# Designing a minibinder against POP5

The target is ribonuclease P/MRP protein subunit POP5 from Chironomidae.

Target sequence: MVRFKNRYILLQIKSDKKFKISTSELAGDFRRSIQKYYGDFGAASVQNLAVKYFNEKHKLVIVRLSHGPHKFLSSILPLSTKAGKELAKFQILYIGATIRQCKKYIVKHQNEFIRQTIGAFKDDSERKEFLDNIYKSLDQ

Starting binder, 85 residues: DDEEDEEEEEIELVLKVLDAFELILDLLAFDFDDDDDDDDDEDDQRFQELLELFKNIKKLRDAGNGEDAVEALFEFIRAFLAILD

Predicted structure:
């Protein structure tokens, strides 16, 4: 018996709008788009499609599909113009063999941003003020 | 006259760094059940410690212990930056 492999597509939703969409609704949108462009063959191939992670603030999505059929989604995402009812575009950031690979990708890029931002401060006084402002922002 | 623009830029950077911290912590806290790879990440304990520090900050803030929450925030940031090295 051969093992079934998954692929995890990390994508960014590009839009100026705030989204109130569930992971189930987003997964449905993806399945309907695959049906639109690839018909019943595409839709049958992605029955295990699931949105495994959705961060509404950062508009980051991780979608699981079977290895192979994941290309149905990756090929149509550049053509998509909506997420739910709102105008939006999708940018594929990374495709991993495990969800942990997608997690590591995001953490690495956020760490690089943080290092660059904090590393720009020239003395401890500026750094301390910056950290105090971070704490004040957490109180929102 | 330039002070207002610089303050707005600094506030924006603070918010972006906070967004980055929140995203990292959200990912560390999220339980991914669908891992079909046997990857063994030995650094998970250090990230779990960061998660507990962050949860403690929120607990202290919600309980009204603001001074203790500030101390916990500084401890979290020091621990987080140490991992980046």
């Amino acid at each position: 018996m051969v093992r079934f492999k998954n692929r995890y597509i990390l994508l960014q939703i590009k839009s100026d709008k705030k989204f109130k969409i569930s992971t189930s609704e987003l997964a449905g949108d993806f399945r309907r788009s695959i049906q639109k462009y690839y018909g019943d063959f595409g839709a049958a191939s992605v029955q295990n499609l699931a949105v495994k992670y959705f961060n509404e603030k950062h508009k980051l999505v991780i979608v699981r599909l079977s290895h192979g059929p994941h290309k149905f989604l990756s090929s149509i995402l550049p053509l998509s113009t909506k997420a739910g009812k709102e105008l939006a575009k999708f940018q594929i950031l990374y495709i991993g063999a495990t969800i942990r690979q997608c997690k590591k990708y995001i953490v690495k890029h956020q760490n690089e941003f943080i290092r660059q931002t904090i590393g720009a401060f020239k003395d401890d006084s500026e750094r301390k003020e910056f950290l105090d402002n971070i704490y004040k922002s957490l109180d929102q | 006259d330039d002070e207002e623009d610089e303050e707005e830029e600094e506030i924006e950077l603070v918010l972006k760094v906070l967004d980055a911290f929140e995203l990292i912590l959200d990912l560390l806290a999220f339980d991914f059940d669908d891992d079909d790879d046997d990857d063994d990440d030995e650094d998970d304990q250090r990230f779990q410690e960061l998660l507990e520090l962050f949860k403690n900050i929120k607990k202290l803030r919600d309980a009204g212990n603001g001074e203790d929450a500030v101390e916990a925030l500084f401890e979290f940031i020091r621990a987080f930056l140490a991992i980046l090295d």

Every structure here is a prediction, and each verdict on binding is computed from the modelled interface rather than measured.

## 1. Does the branching of binder residue 84 matter?

L84I is predicted to be neutral. The binder's loop leucine rests against the target's N111, and isoleucine keeps that contact while also reaching R115. These similarly sized hydrophobic side chains appear interchangeable here, and the starting design remains the incumbent.

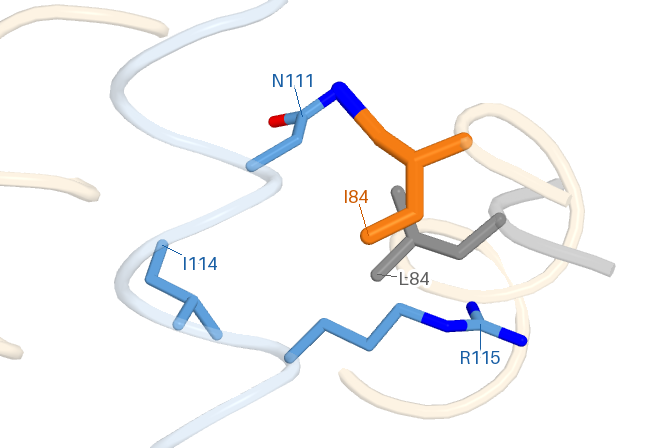
L84I beside target N111, I114 and R115, with the old side chain in gray, the new one in orange and target residues in blue. Here and below, any dashes link polar atoms that lie close in one sampled model; the discussion ignores those that don't recur across predictions.

## 2. What happens with swaps at 23, 28, 32 and 69?

With L23A/L28G/F32Y/A69E, predicted affinity falls. In the incumbent, L23 sits against target H58, L60, I106 and Q110, F32 against Y53, I99 and K103, and A69 against Y135, while L28 only grazes K103. The variant cannot be placed reliably. Shrinking two leucines removes hydrophobic surface, a plausible cost, but no single swap can be blamed.

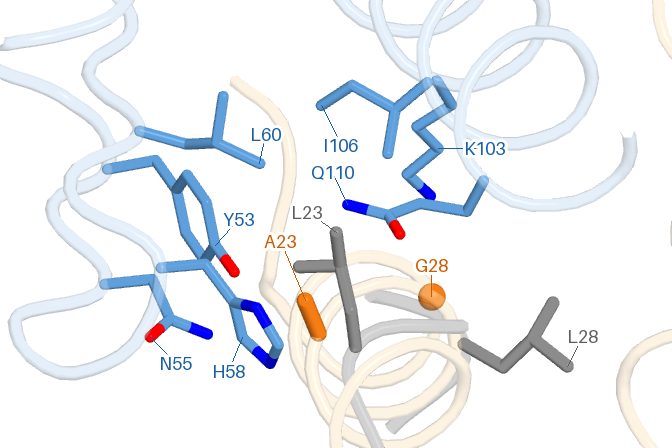
L23A and L28G, with target residues including H58, L60, K103 and I106.

## 3. How does an aromatic at 16 fare alongside a serine at 36?

K16F/D36S is predicted to be deleterious. The binder's K16, in helix 1, lies against target F113, while loop residue D36 just brushes Y8 and T98. Pairing two phenylalanines sounds reasonable, but the variant's pose is too uncertain to explain the loss.

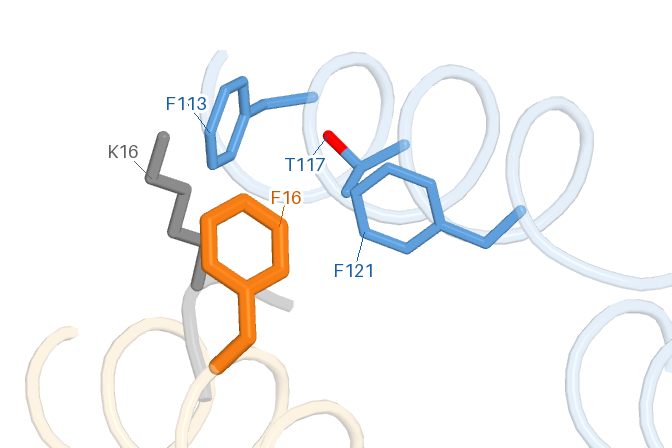
K16F near target F113, T117 and F121.

## 4. Can histidine stand in for the binder's F21?

F21H lowers predicted affinity. The phenylalanine projects from helix 1 onto target I114. Histidine's smaller, more polar ring is probably a poorer partner for isoleucine, although there is no trustworthy pose to confirm this.

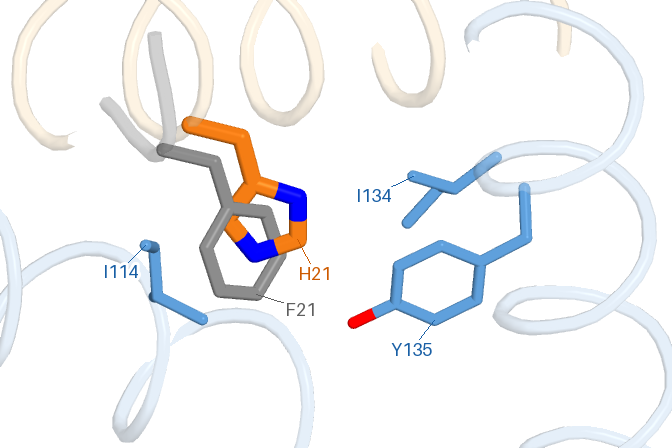
F21H with target I114, I134 and Y135.

## 5. What do larger side chains do at 41 and 69?

D41E/A69Y leaves predicted affinity about level. Neither acid at binder position 41 holds a steady contact. In helix 3, tyrosine retains alanine's contact with target Y135 and extends to L138. There seems to be room for a ring, but the pair of swaps is not kept.

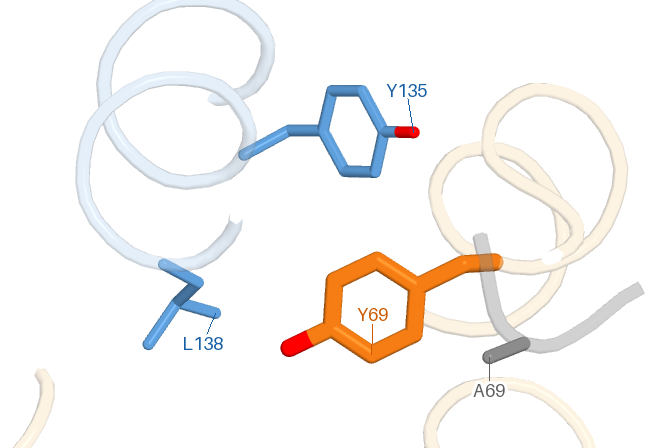
A69Y next to target Y135 and L138.

## 6. What about a leucine at 21 with three new amides?

The prediction for F21L/D35N/G66N/L84Q is neutral. Beforehand, the binder's F21 meets target I114, L84 meets N111, G66 skims Y135, and D35 has no stable partner. Leucine preserves hydrophobic character at 21, which may help, but the new pose is uncertain and says little about individual swaps.

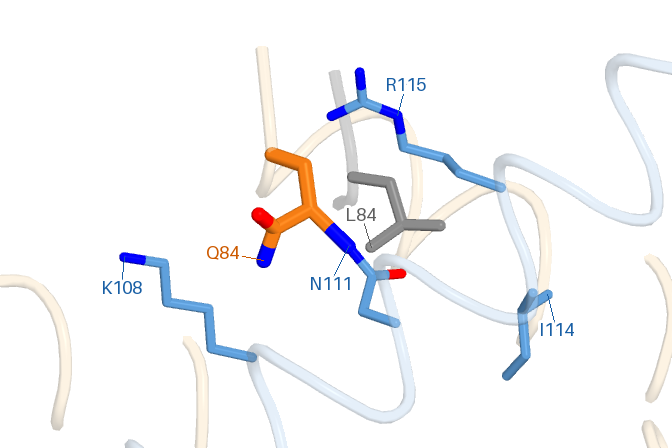
L84Q among target K108, N111, I114 and R115.

## 7. Is there room for glutamine at 20?

A20Q makes no real difference to predicted affinity. The binder's alanine tucks against target Q110, F113 and I114. Glutamine is longer and polar, and without a dependable pose, how it would fit remains open. The incumbent stands.

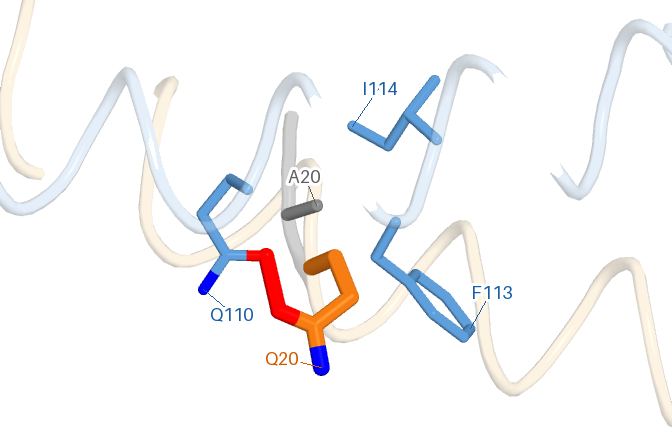
A20Q facing target Q110, F113 and I114.

## 8. What comes of shrinking 14 and enlarging 19?

V14A/D19Y is predicted to be beneficial and becomes the incumbent. Both swaps are in helix 1. Valine contacts target F130 and I134, whereas alanine contacts F130 and N133. At 19, a salt bridge to target K57 gives way to tyrosine lying against that lysine, and the backbone hydrogen bond to H58 survives.

The binder's L13 also reaches target F130, V17 reaches I134, and L23 reaches N55. This suggests a better-seated helix, though the credit cannot be divided between the swaps.

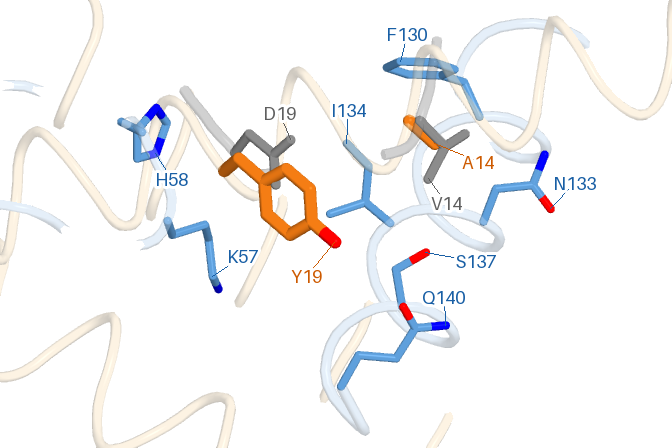
V14A and D19Y, with target residues including K57, H58, F130 and N133.

## 9. How do swaps at 16, 37, 73 and 81 combine?

Predicted affinity drops with K16N/D37N/L73V/L81E. In the incumbent's helix 3, L73 nestles against target L131, I134 and Y135, and L81 lies on R115, with a backbone hydrogen bond to it. K16 meets target F113, and D37 hardly reaches R100. Trimming one leucine and charging another may weaken helix 3's packing, but the variant has no reliable pose and the cause is unresolved.

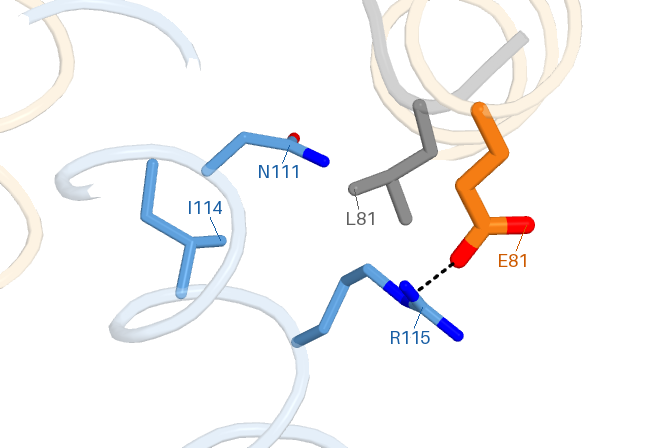
L81E near target N111, I114 and R115.

## 10. What does reshuffling the aromatic residues do?

F30H/D39Y/F74Y/E75A raises predicted affinity, and all four swaps carry forward. In the binder's loop, histidine keeps phenylalanine's contact with target Y53 and adds a hydrogen bond to the backbone of K52. Position 39 still only grazes target R100, 74 still rests on L131, and 75 has no steady partner.

Nearby, binder L27 picks up target K103 and F32 picks up K52, while D26 loses packing against Y53. The new hydrogen bond is a tempting explanation, but this design does not isolate it.

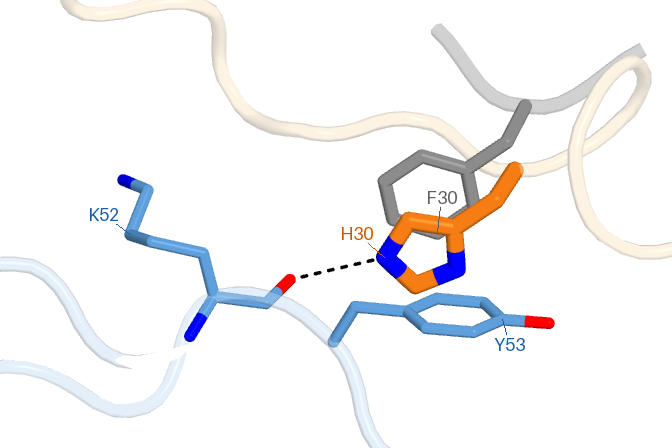
F30H beside target K52 and Y53.

## 11. Does the length of the acid at 22 matter?

E22D is predicted to be beneficial, giving a new incumbent. Glutamate in helix 1 forms a salt bridge with target K57. Aspartate, one carbon shorter, keeps the bridge, presses against the lysine and hydrogen-bonds to H58.

Binder Y19 and L23 gain hydrogen bonds to the same target loop, although L15 loses target S137 and V17 loses T117. The shorter acid plausibly lets the helix settle closer to K57 and H58.

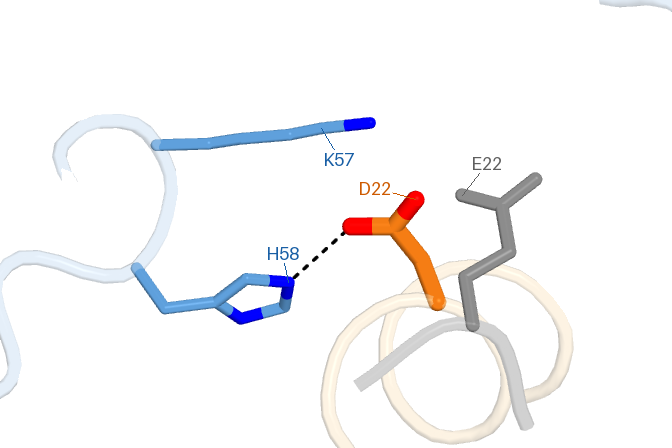
E22D with target K57 and H58.

## 12. What follows from swaps at 21, 32, 35 and 44?

F21Q/F32N/D35H/D44G sends predicted affinity sharply down. The incumbent's F32 fits among target K52, Y53, I62, I99 and K103. Its D35 hydrogen-bonds to target Y8 and forms salt bridges with K52 and R64, while D44 pairs with R100.

None of those three replacements holds a steady contact, and Q21 leaves target I114 to skim Y135 and L138. Hydrophobic packing and charge pairing disappear together, so either or both could be responsible.

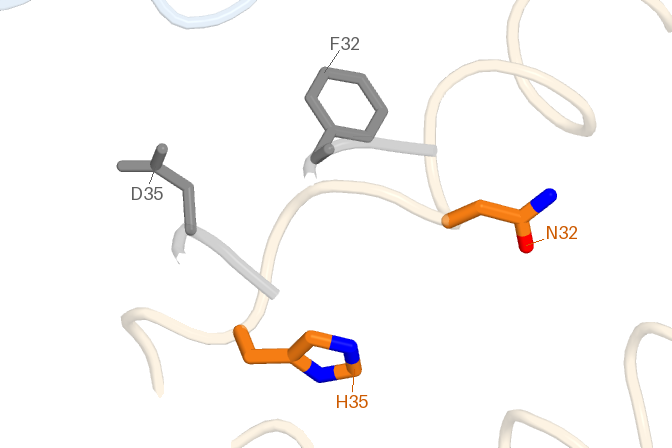
F32N and D35H, with the old binder laid onto the new pose and no target residue close enough to draw.

## 13. Can a charge replace the ring at 32?

On its own, F32D is predicted to be strongly deleterious. Aspartate forms a salt bridge with target K103 and still touches I99, but gives up the ring's contacts with K52, Y53 and I62. The binder's loop also shifts, with D34 taking over from D35 at target Y8 and K52. The phenylalanine looks like an anchor whose broad packing one salt bridge cannot replace.

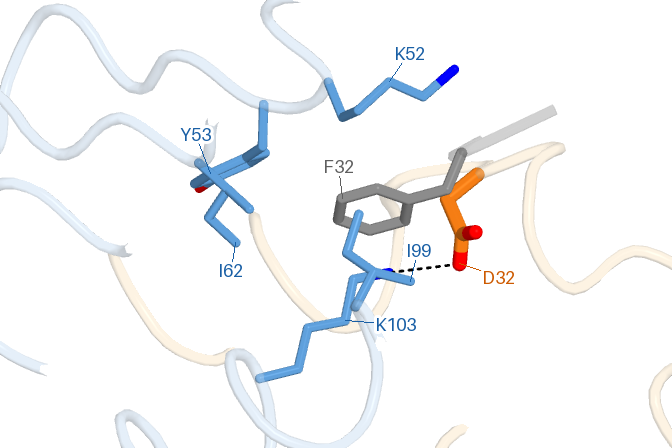
F32D amid target K52, Y53, I62, I99 and K103.

## 14. Does position 20 need a side chain?

A20G comes out neutral in the prediction. Alanine rests on target Q110 and glycine scarcely reaches it, but binder V17 and F21 gain contacts with that glutamine as L23 loses its own. The neighbors may compensate for the missing methyl group. The incumbent keeps its alanine.

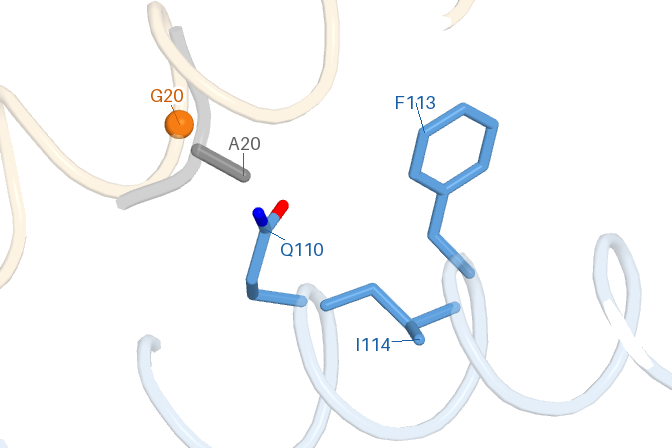
A20G opposite target Q110, F113 and I114.

## 15. What if threonine at 13 accompanies aspartate at 32?

Predicted affinity falls steeply for L13T/F32D. Binder L13 spans target T117 and F130, whereas threonine retains only T117. D32 again pairs with target K103, now its sole partner. Since F32D alone already brings a large predicted loss, the cost of L13T is unclear.

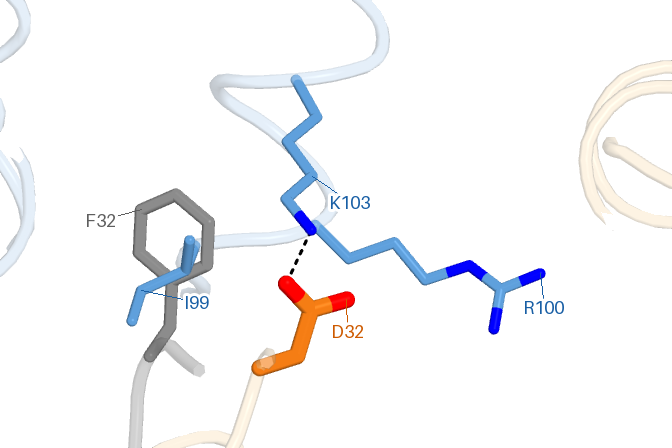
F32D near target I99, R100 and K103, with the old binder laid onto the new pose.

## 16. What happens when 30 returns to phenylalanine?

H30F is predicted to be neutral, so histidine stays. Either ring lies against target Y53, but phenylalanine cannot make the hydrogen bond to K52's backbone. Binder F47 gains a contact with target K103. The hydrogen bond seems dispensable here, which cautions against crediting it for design 10.

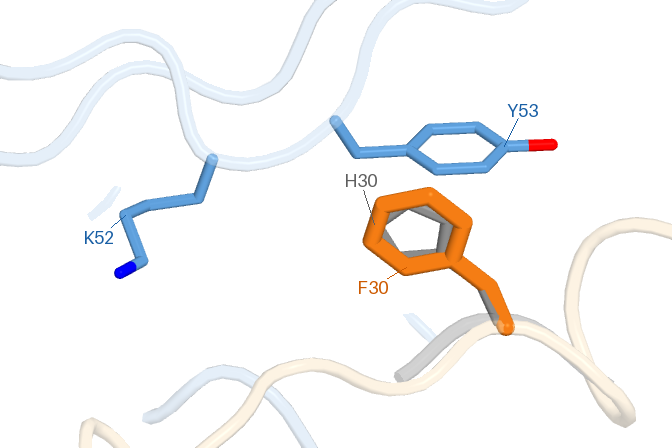
H30F against target K52 and Y53.

## 17. How sensitive is the loop at 37 and 38?

With D37E/D38G, predicted affinity holds roughly steady. Binder position 37 loses its salt bridge to target R3 and only brushes T98 and R100. Glycine at 38 gives up a hydrogen bond to T98 and packing on T98 and R100, keeping the backbone bond to R100. Binder D36 meanwhile pairs with target K103, so this acid-rich loop may simply find alternative partners.

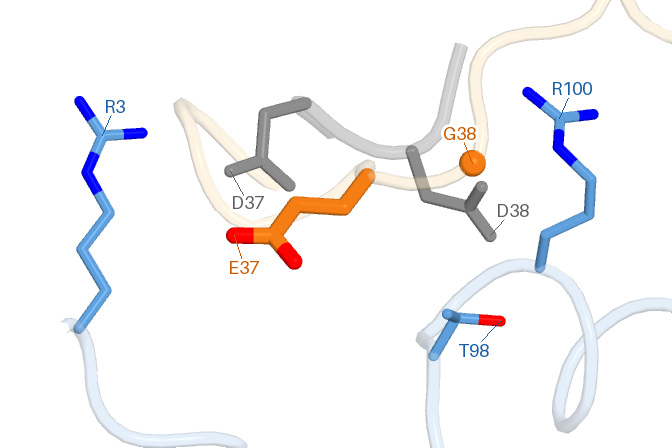
D37E and D38G with target R3, T98 and R100.

## 18. What does asparagine do at 83?

I83N causes a large fall in predicted affinity. This helix 3 isoleucine makes only glancing contact with target V107 and N111, and asparagine makes no steady contact, which hardly explains the drop. Farther away, binder I24 loses target I106, D35 loses packing on Y8, and D38 loses its bond to T98. I83 may support the binder's own fold, which a polar residue could unsettle.

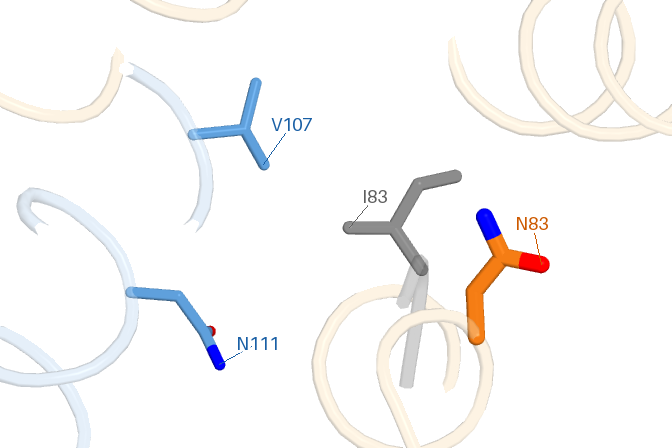
I83N near target V107 and N111.

## 19. How do a phenylalanine and three serines fare?

E10F/Y19S/F32S/L73S is predicted to be highly deleterious. F10 replaces an acid near the like-charged target E129 and lands on F130, which looks favorable locally. However, S19 keeps only the backbone bond to target H58, S32 touches only I99, and S73 loses I134 while staying on Y135 with a new backbone bond. Losing three bulky side chains probably outweighs any gain, though their separate effects are unknown.

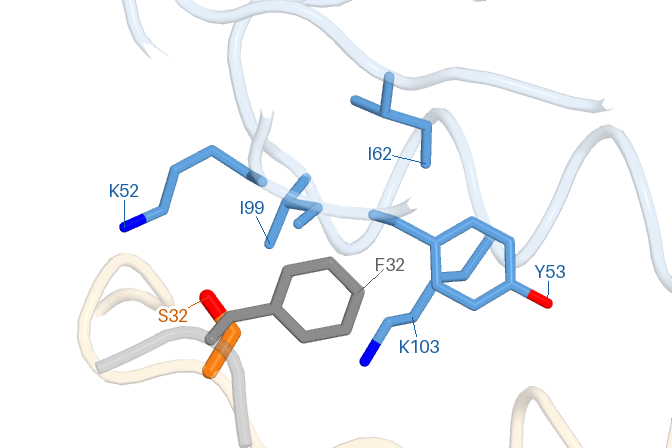
F32S with target K52, Y53, I62, I99 and K103.

## What does POP5 want from a binder?

The best design is number 11, carrying V14A/D19Y/E22D/F30H/D39Y/F74Y/E75A. Its predicted affinity is far above that of the start, and its modelled interface is confident.

Final sequence: DDEEDEEEEEIELALKVLYAFDLILDLLAHDFDDDDDDYDDEDDQRFQELLELFKNIKKLRDAGNGEDAVEALYAFIRAFLAILD

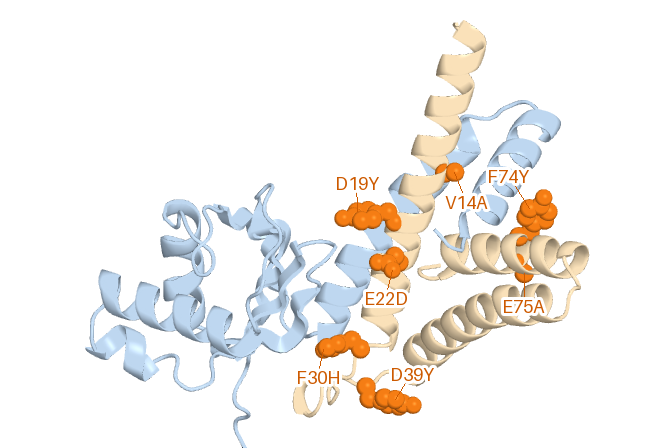
The final complex, with the target pale blue, the binder pale orange and side chains that differ from the start as orange spheres.

The predictions favor a largely hydrophobic face on helix 1. Binder L13, A14, V17, L18 and F21 cover the target patch around I114, F130 and I134, while L23, I24 and L27 gather around I106. Position 21 appears to prefer a nonpolar side chain. Helix 3 extends this surface, with L73 on target I134 and Y135, and F80 and L81 on I114.

At the target's K57 and H58, the predictions favor a short acid at binder position 22, the only improvement traced to a single swap, with Y19 alongside. In the binder's loop, they favor phenylalanine at 32, wedged among target Y53, I62 and I99, and accept either ring tested at 30. Binder D35 and D44 complement nearby positive charges, though neither is tested alone.

Binder positions 20, 37, 38, 69 and 84 tolerate some change. The predictions argue most strongly against putting a small polar or acidic residue at 32, even for a salt bridge, and against asparagine at 83, where isoleucine matters despite scarcely meeting the target.